Mutating a minibinder against a HicB family antitoxin

The target was a type II toxin-antitoxin system HicB family antitoxin from Acinetobacter.

Target sequence: MKETLKYKGFYGSMEFSLEDECLVGEVLFVQSKIIFIGDTIAELKQAFEEAVDSYLDHCEAKKIEPEKPLSGTFNVRISPDLHKKLSIQAFEDECTLNSCVANAIQFYLEHYKLELQRQELAHNLKTASFELTSNVVRIHELYTSSRIDSLTMVSSYGSAKPLTPSKHS

Starting minibinder: MKIEKKRGNPKIIKYINEETKNEVLAYIREINGKERYSLSIFTDEPPEGYRKFKKNLTKEEAEEEIKKYL

A model of the two together, with the target as the first chain:
Amino acid sequence: MKETLKYKGFYGSMEFSLEDECLVGEVLFVQSKIIFIGDTIAELKQAFEEAVDSYLDHCEAKKIEPEKPLSGTFNVRISPDLHKKLSIQAFEDECTLNSCVANAIQFYLEHYKLELQRQELAHNLKTASFELTSNVVRIHELYTSSRIDSLTMVSSYGSAKPLTPSKHS
Amino acid sequence: MKIEKKRGNPKIIKYINEETKNEVLAYIREINGKERYSLSIFTDEPPEGYRKFKKNLTKEEAEEEIKKYL
Repeated sequence: MKETLKYKGFYGSMEFSLEDECLVGEVLFVQSKIIFIGDTIAELKQAFEEAVDSYLDHCEAKKIEPEKPLSGTFNVRISPDLHKKLSIQAFEDECTLNSCVANAIQFYLEHYKLELQRQELAHNLKTASFELTSNVVRIHELYTSSRIDSLTMVSSYGSAKPLTPSKHS
Repeated sequence: MKIEKKRGNPKIIKYINEETKNEVLAYIREINGKERYSLSIFTDEPPEGYRKFKKNLTKEEAEEEIKKYL
């Protein structure tokens, strides 16, 4: 999982450079190569903000329209088969190809979020189950000083396999 | 030439040629008691909006690059 810096509608990366012994970042989703550095996260964030401000000041001084990250227009290359299938689907749905692509992207993003939420919940349930099992065993040992009665690993919590998202085509 | 100094660590210095509007943003770090410069150079050279980044320069090297591009 990678976190990004955010400032004035721009995004910045954060990476450690072992060779340079500092943090290094780059402004994301723009064609301009804007790099910033710092020795701490706080310093890197300040350097990012200064880099963005410097870029914007430069654009204003040169009367250049600043790049707007993530404009909503981009180019993709897909197989001829996918292009054909999608074009036929758009025709049948009485929508533009562009609209069909936009809907497909939205559907993908919604399923991605739901899957991450499912995975996080499953992790939290496993963590909670482990803590509960450990506490029960410890309490039992304190009160009985005897063998733990055939306590099997609590491996059967949640008996259903995760469902895979269904696709519509 | 206009020099704008920003407080922080690393030290950040912005150099501006007011005639051309070219800019250099310098990040200055102290490594083993010596200052090392990293430069973000923004010029009006093709392709549009291209920036150059040069790292780990000595002060003398940085001064030459700033003079060259500013």

All structures and binding changes described here were predicted by computer, and none was measured experimentally.

Round 1 introduced Lys6→Gln/Leu25→Glu into the binder and was predicted to impair binding severely. Both original residues had touched target Glu50, and Leu25 also met Ala51. The variant could not be placed reliably. Losing a positive charge and adding a negative one beside Glu50 may have caused repulsion, and the starting design remained the incumbent.

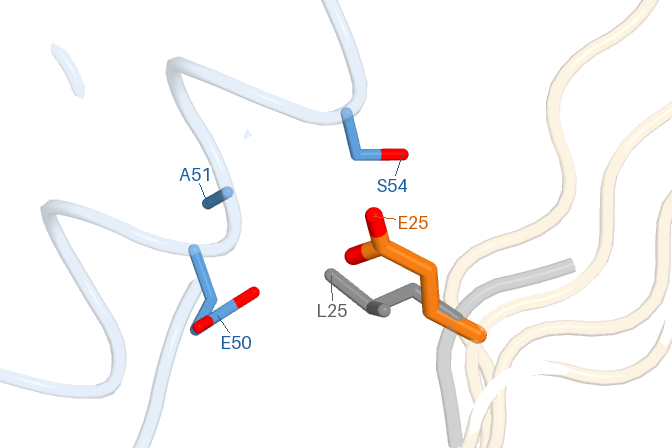
Leu25→Glu overlaid on the earlier pose, with the old side chain gray, the new one orange, and target Glu50, Ala51 and Ser54 blue. The close-ups each come from a single predicted structure, whose polar contacts are dashed; the discussion ignores those that don't recur across predictions.

In round 2, Pro10→Phe was computed to be unfavorable. The loop proline had rested against target Glu43, and no dependable binding mode emerged without it. Its rigid ring may have helped shape the loop.

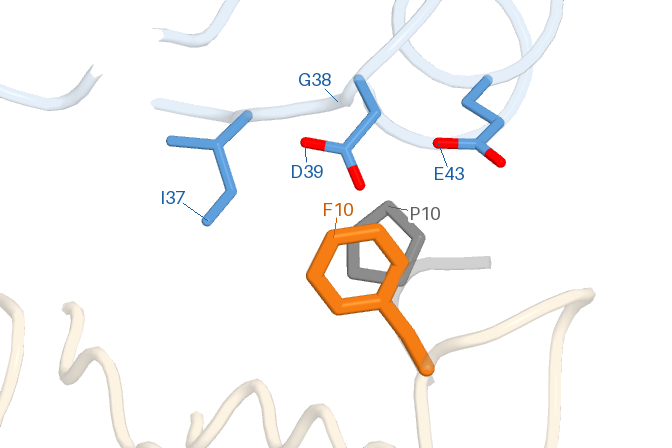
Pro10→Phe near target Ile37, Asp39 and Glu43.

With Pro10→Ser/Lys14→His in round 3, the modelled interaction got much weaker. Besides the proline, this removed a second-strand lysine that had touched target Ser54 and formed a salt bridge with Asp57. Mostly neutral histidine would probably replace that charge poorly, though the new contacts were uncertain.

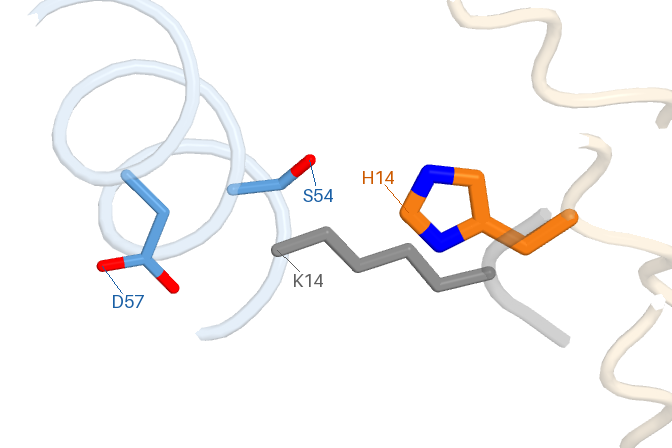
Lys14→His beside target Ser54 and Asp57.

Round 4, Lys14→Gln/Arg51→Gln, was expected to reduce affinity. Glutamine lacked the charge to pair with target Asp57, while the binder's loop residue Arg51 had lain against target Lys33 and Ile34. The complex was too uncertain to show which change mattered.

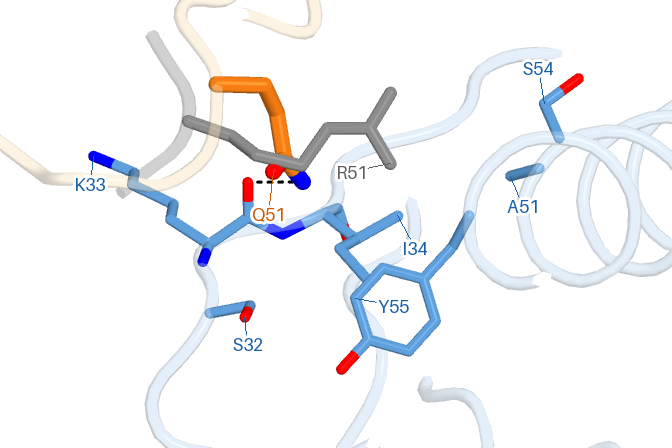
Arg51→Gln with target Ser32, Lys33, Ile34 and Tyr55.

Leu25→Ala/Tyr27→Phe, in round 5, was predicted to destabilize the complex greatly. On the binder's third strand, Leu25 had covered target Glu50 and Ala51, and Tyr27 had met target Phe36, Ile37 and Ala47. No trustworthy pose resulted. Since phenylalanine kept the ring, lost leucine bulk seemed the likelier cause.

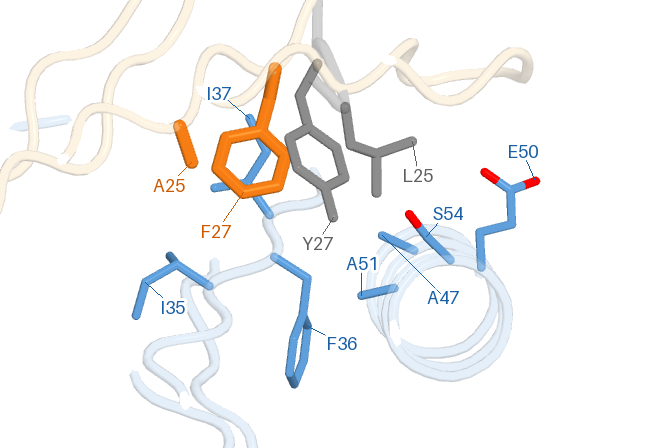
Leu25→Ala/Tyr27→Phe facing target Phe36, Ile37, Ala47, Glu50 and Ala51.

Round 6 tested Phe53→Tyr/Lys55→Gln, which was computed to be unfavorable. Phe53, on the fifth strand, had contacted target Ile35, and the loop's Lys55 had paired with target Asp20. The variant's placement was unresolved, but a hydroxyl beside a nonpolar residue or the missing charge could have contributed. The starting design was still the incumbent.

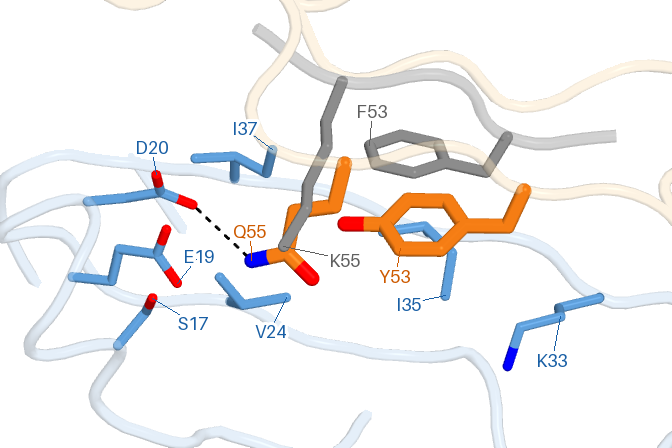
Phe53→Tyr/Lys55→Gln near target Asp20 and Ile35.

In round 7, Glu23→Ile/Tyr27→Phe was predicted to improve binding and became the incumbent. On the third strand, Glu23 had touched only target His58, whereas Ile23 also reached Ser54 and Asp57. Phe27 kept the tyrosine's partners, target Phe36, Ile37 and Ala47. Broader packing and one less acid near Asp57 plausibly helped, although neither mutation was tested alone.

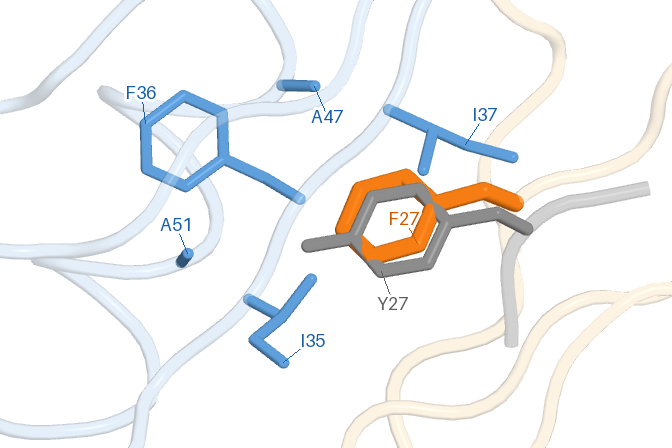
Tyr27→Phe against target Phe36, Ile37 and Ala47.

Round 8, Tyr50→Trp, left the modelled interaction essentially unchanged and was not kept. The loop tyrosine had touched target Ser32 and hydrogen-bonded to His58 and, backbone to backbone, to Lys33. Tryptophan made no persistent contact, so the contacts did not explain the neutral result.

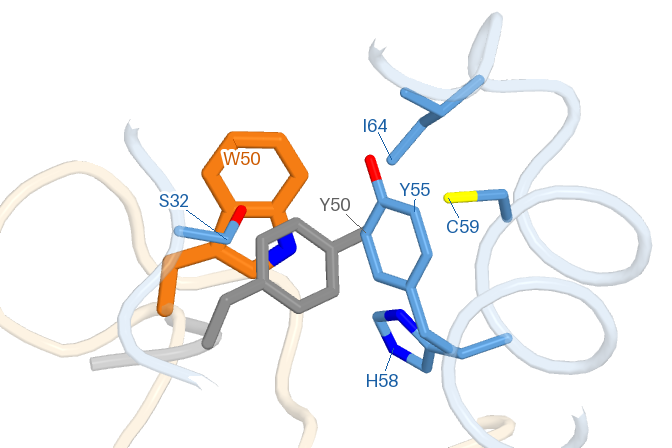
Tyr50→Trp near target Ser32, Tyr55 and His58.

Phe27→Ser, in round 9, was expected to reduce affinity. Serine still reached target Ile37 but lost Phe36 and Ala47, suggesting that this hydrophobic patch, where a target strand met a helix, needed more cover than a small polar group offered.

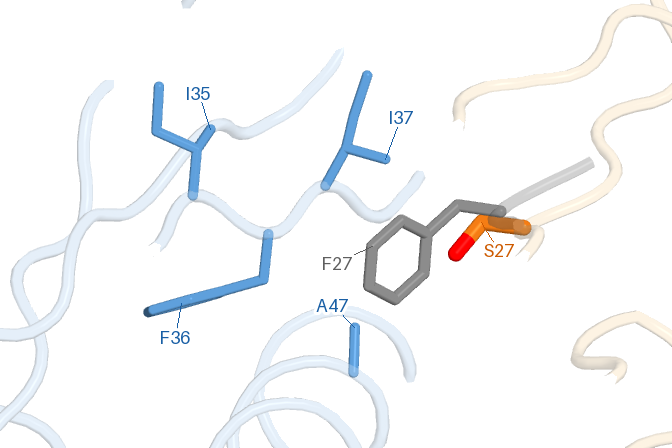
Phe27→Ser with target Phe36, Ile37 and Ala47.

Round 10 brought Ile23→Lys, computed to be strongly unfavorable. Isoleucine had lain across target Ser54, Asp57 and His58, while the lysine variant had no well-defined position. Despite the nearby acid, this site apparently suited compact nonpolar packing better than a long, charged side chain.

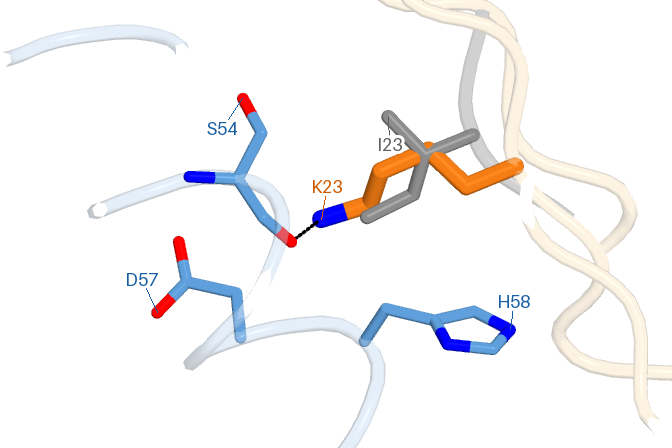
Ile23→Lys beside target Ser54, Asp57 and His58.

The modelled interaction got far weaker with Leu25→Tyr/Arg29→Leu in round 11. The third strand's Arg29 had hydrogen-bonded to the backbone of target Asp20 and Glu21, touched Cys22 and Ile37, and formed a salt bridge with Asp39. Leucine could supply none of those polar bonds, and tyrosine may have crowded the target helix, but no reliable structure showed either effect.

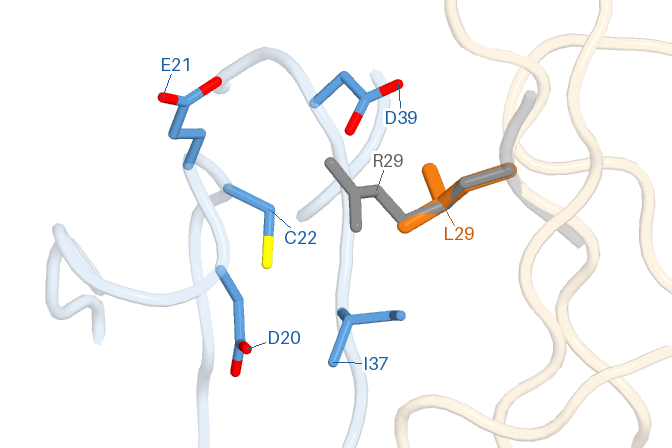
Arg29→Leu overlaid on the earlier pose, with target Asp20, Glu21, Cys22, Ile37 and Asp39.

In round 12, Asn9→Asp/Lys14→Glu was predicted to destabilize the complex. Binder position 9 only grazed the target before and after. Glu14 kept a hydrogen bond to target Ser54 but lost the lysine's salt bridges to Glu50 and Asp57, and probably repelled the latter. Binder Arg7 replaced Lys6 as a partner for target Glu50, apparently without compensating.

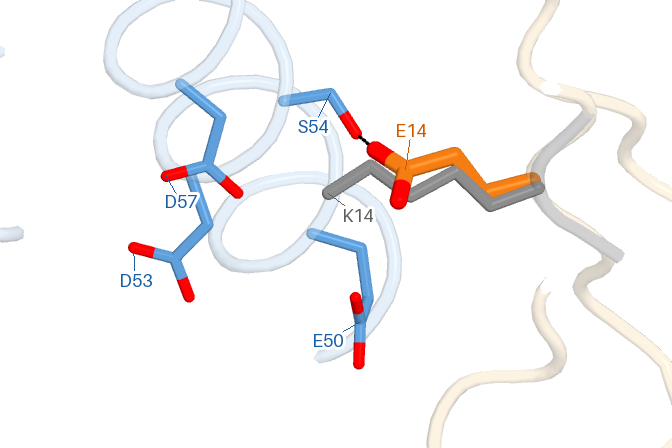
Lys14→Glu among target Glu50, Asp53, Ser54 and Asp57.

Round 13, Phe27→Leu/Lys52→Asp, was predicted to impair binding. Like serine, Leu27 held target Ile37 but lost Phe36 and Ala47. On the fifth strand, Asp52 gave up only a faint contact with target Lys33. This suggested that hydrophobicity could not replace the ring's reach, though the charge reversal may also have mattered.

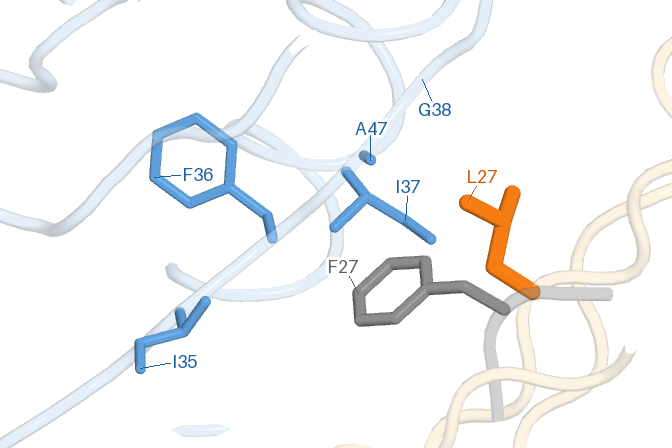
Phe27→Leu facing target Phe36, Ile37 and Ala47.

Leu25→Ile/Lys55→Arg followed in round 14 and was computed to be unfavorable. Arg55 preserved the salt bridge to target Asp20, while Ile25 kept target Glu50 but traded Ala51 for Ser54. Branching closer to the backbone may have fitted the helix surface less well.

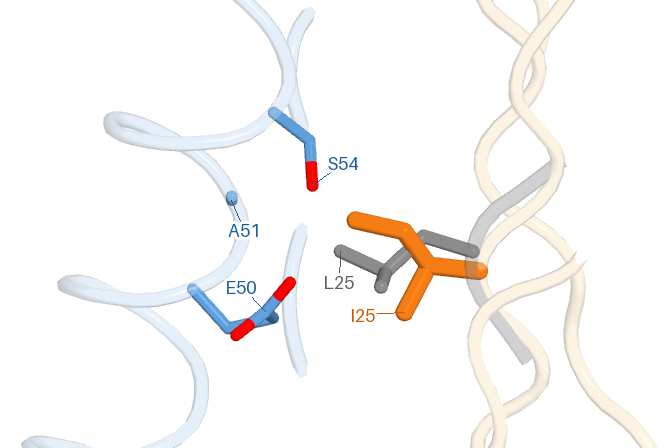
Leu25→Ile with target Glu50, Ala51 and Ser54.

In round 15, Gly8→Lys was expected to enhance affinity and joined the incumbent. The first-strand glycine had only brushed target Gln46, whereas lysine lay against Glu50, where its length and charge plausibly suited the acidic surface. Binder Lys6 and Lys14 lost their salt bridges to that glutamate, while binder Glu45 and Pro46 gained contact with target Ile64, so the benefit may not have been purely local.

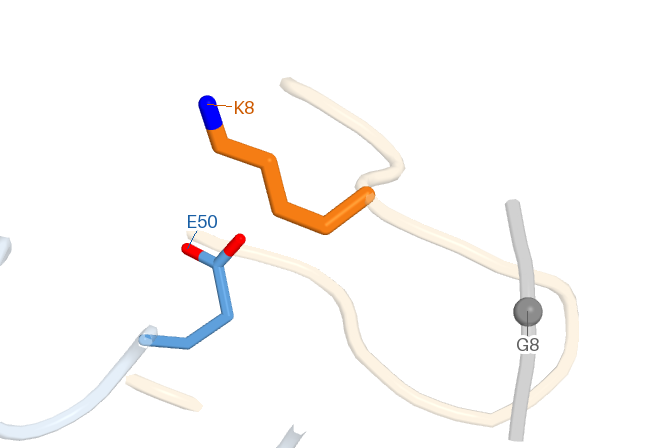
Gly8→Lys beside target Glu50, with the old binder overlaid on the new pose.

Round 16 combined Ser40→Leu/Arg51→Pro, and the modelled interaction got stronger, so both were carried forward. On the fourth strand, Leu40 exchanged serine's hydrogen bond to the target Ile35 backbone for packing against target Ile34 and Ala51. Pro51 settled against target Lys33 and Ile34, where arginine had by then only skimmed Lys33. Binder Tyr50 regained its backbone bond to target Lys33, and binder Asp44 paired with target Lys62. Added nonpolar burial and a stiffer loop may both have helped.

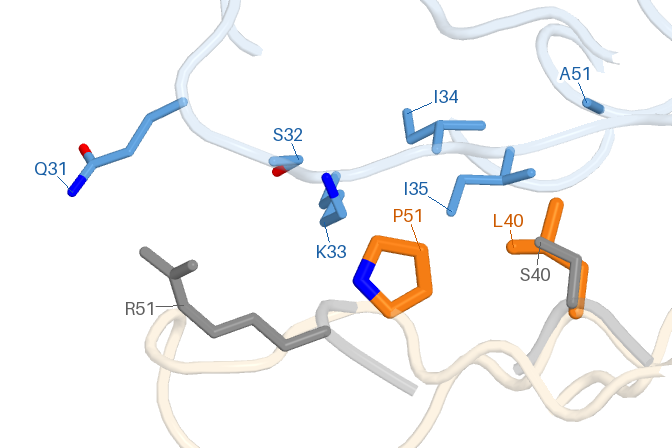
Ser40→Leu/Arg51→Pro near target Lys33, Ile34, Ile35 and Ala51.

Leu25→Gln/Pro51→Arg, in round 17, was expected to reduce affinity sharply. Gln25 hydrogen-bonded to target Ser54 but lost Ala51. Arg51 gained target Ser32 and Tyr55 but left Ile34, and binder Tyr50 lost its backbone bond to target Lys33. The new polar contacts seemed a poor trade for nonpolar packing and backbone pairing.

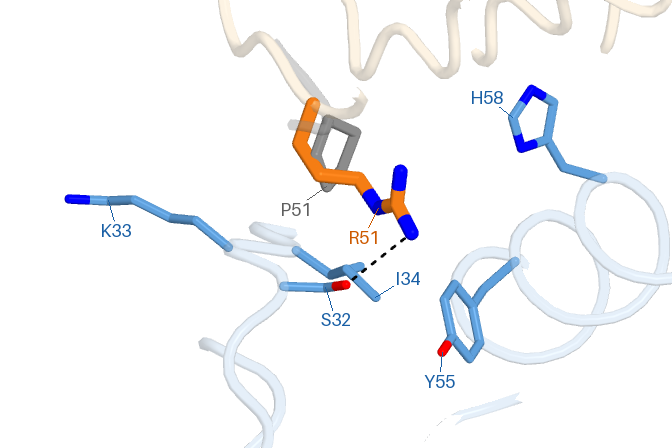
Pro51→Arg with target Ser32, Lys33, Ile34 and Tyr55.

Round 18, Asn9→Ile/Ile23→Val, was computed to be highly unfavorable. Ile9 lost the hydrogen bond that asparagine now made to target Gln46, and the shorter Val23 kept target His58 but lost Asp57. Binder Lys8 and Lys11 also lost contacts with target acids, suggesting a disturbance beyond the mutated sites.

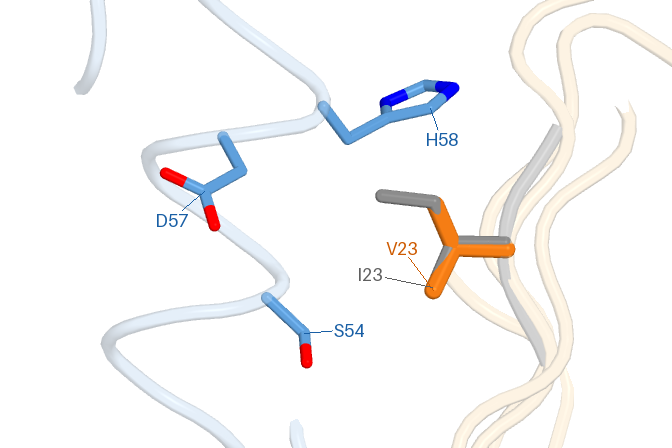
Ile23→Val beside target Ser54, Asp57 and His58.

In round 19, Asn9→Arg/Pro51→Arg was predicted to destabilize the complex severely. Arg9 lost target Gln46 and found no lasting partner, while Arg51 exchanged target Lys33 and Ile34 for Ser32 and Tyr55. Binder Tyr50 again lost its backbone bond, consistent with proline supporting that loop in the incumbent.

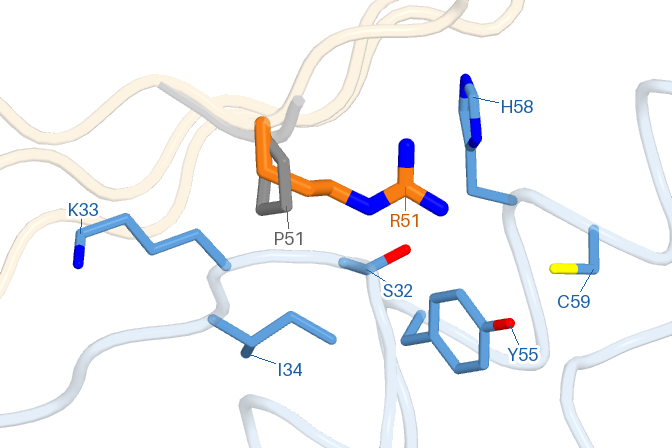
Pro51→Arg among target Ser32, Lys33, Ile34, Tyr55 and His58.

The best design came from round 16. It carried Gly8→Lys/Glu23→Ile/Tyr27→Phe/Ser40→Leu/Arg51→Pro and was predicted to bind far better than the start, with a confidently modelled interface.

Final minibinder: MKIEKKRKNPKIIKYINEETKNIVLAFIREINGKERYSLLIFTDEPPEGYPKFKKNLTKEEAEEEIKKYL

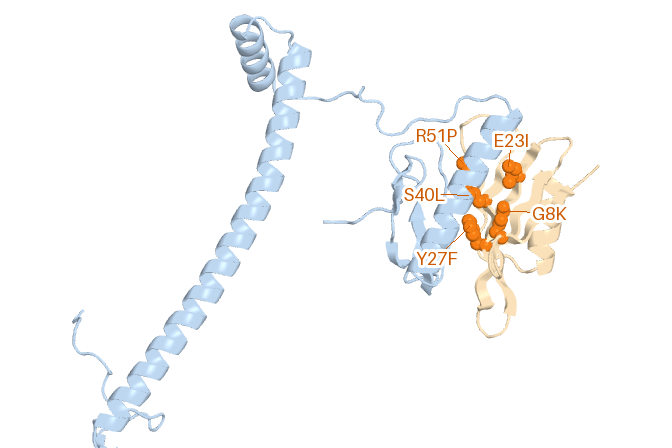
The final complex, with the target pale blue, the binder pale orange and the mutated side chains as orange spheres.

The predictions favored a nonpolar binder sheet covering the target's Ile34 to Ile37 stretch and adjoining helix. On the binder, that meant isoleucine at 23, leucine at 25 and 40, and an aromatic ring at 27, flanked by Phe42 and Phe53, with Pro51 beside the backbone pairing to target Lys33. Around this core they favored polar partners for a largely acidic surface: binder Lys8, Lys14, Arg29 and Lys55 met target Glu50, Asp57, Asp39 and Asp20, respectively, and binder Asn9 bonded to target Gln46. They argued against charged or shorter residues at binder position 23, replacing Leu25 or Pro10, losing the ring at 27, restoring Arg51, and removing the positive charges facing target acids. Many of these preferences rested on paired mutations; single changes directly supported those at positions 8, 10, 23 and 27.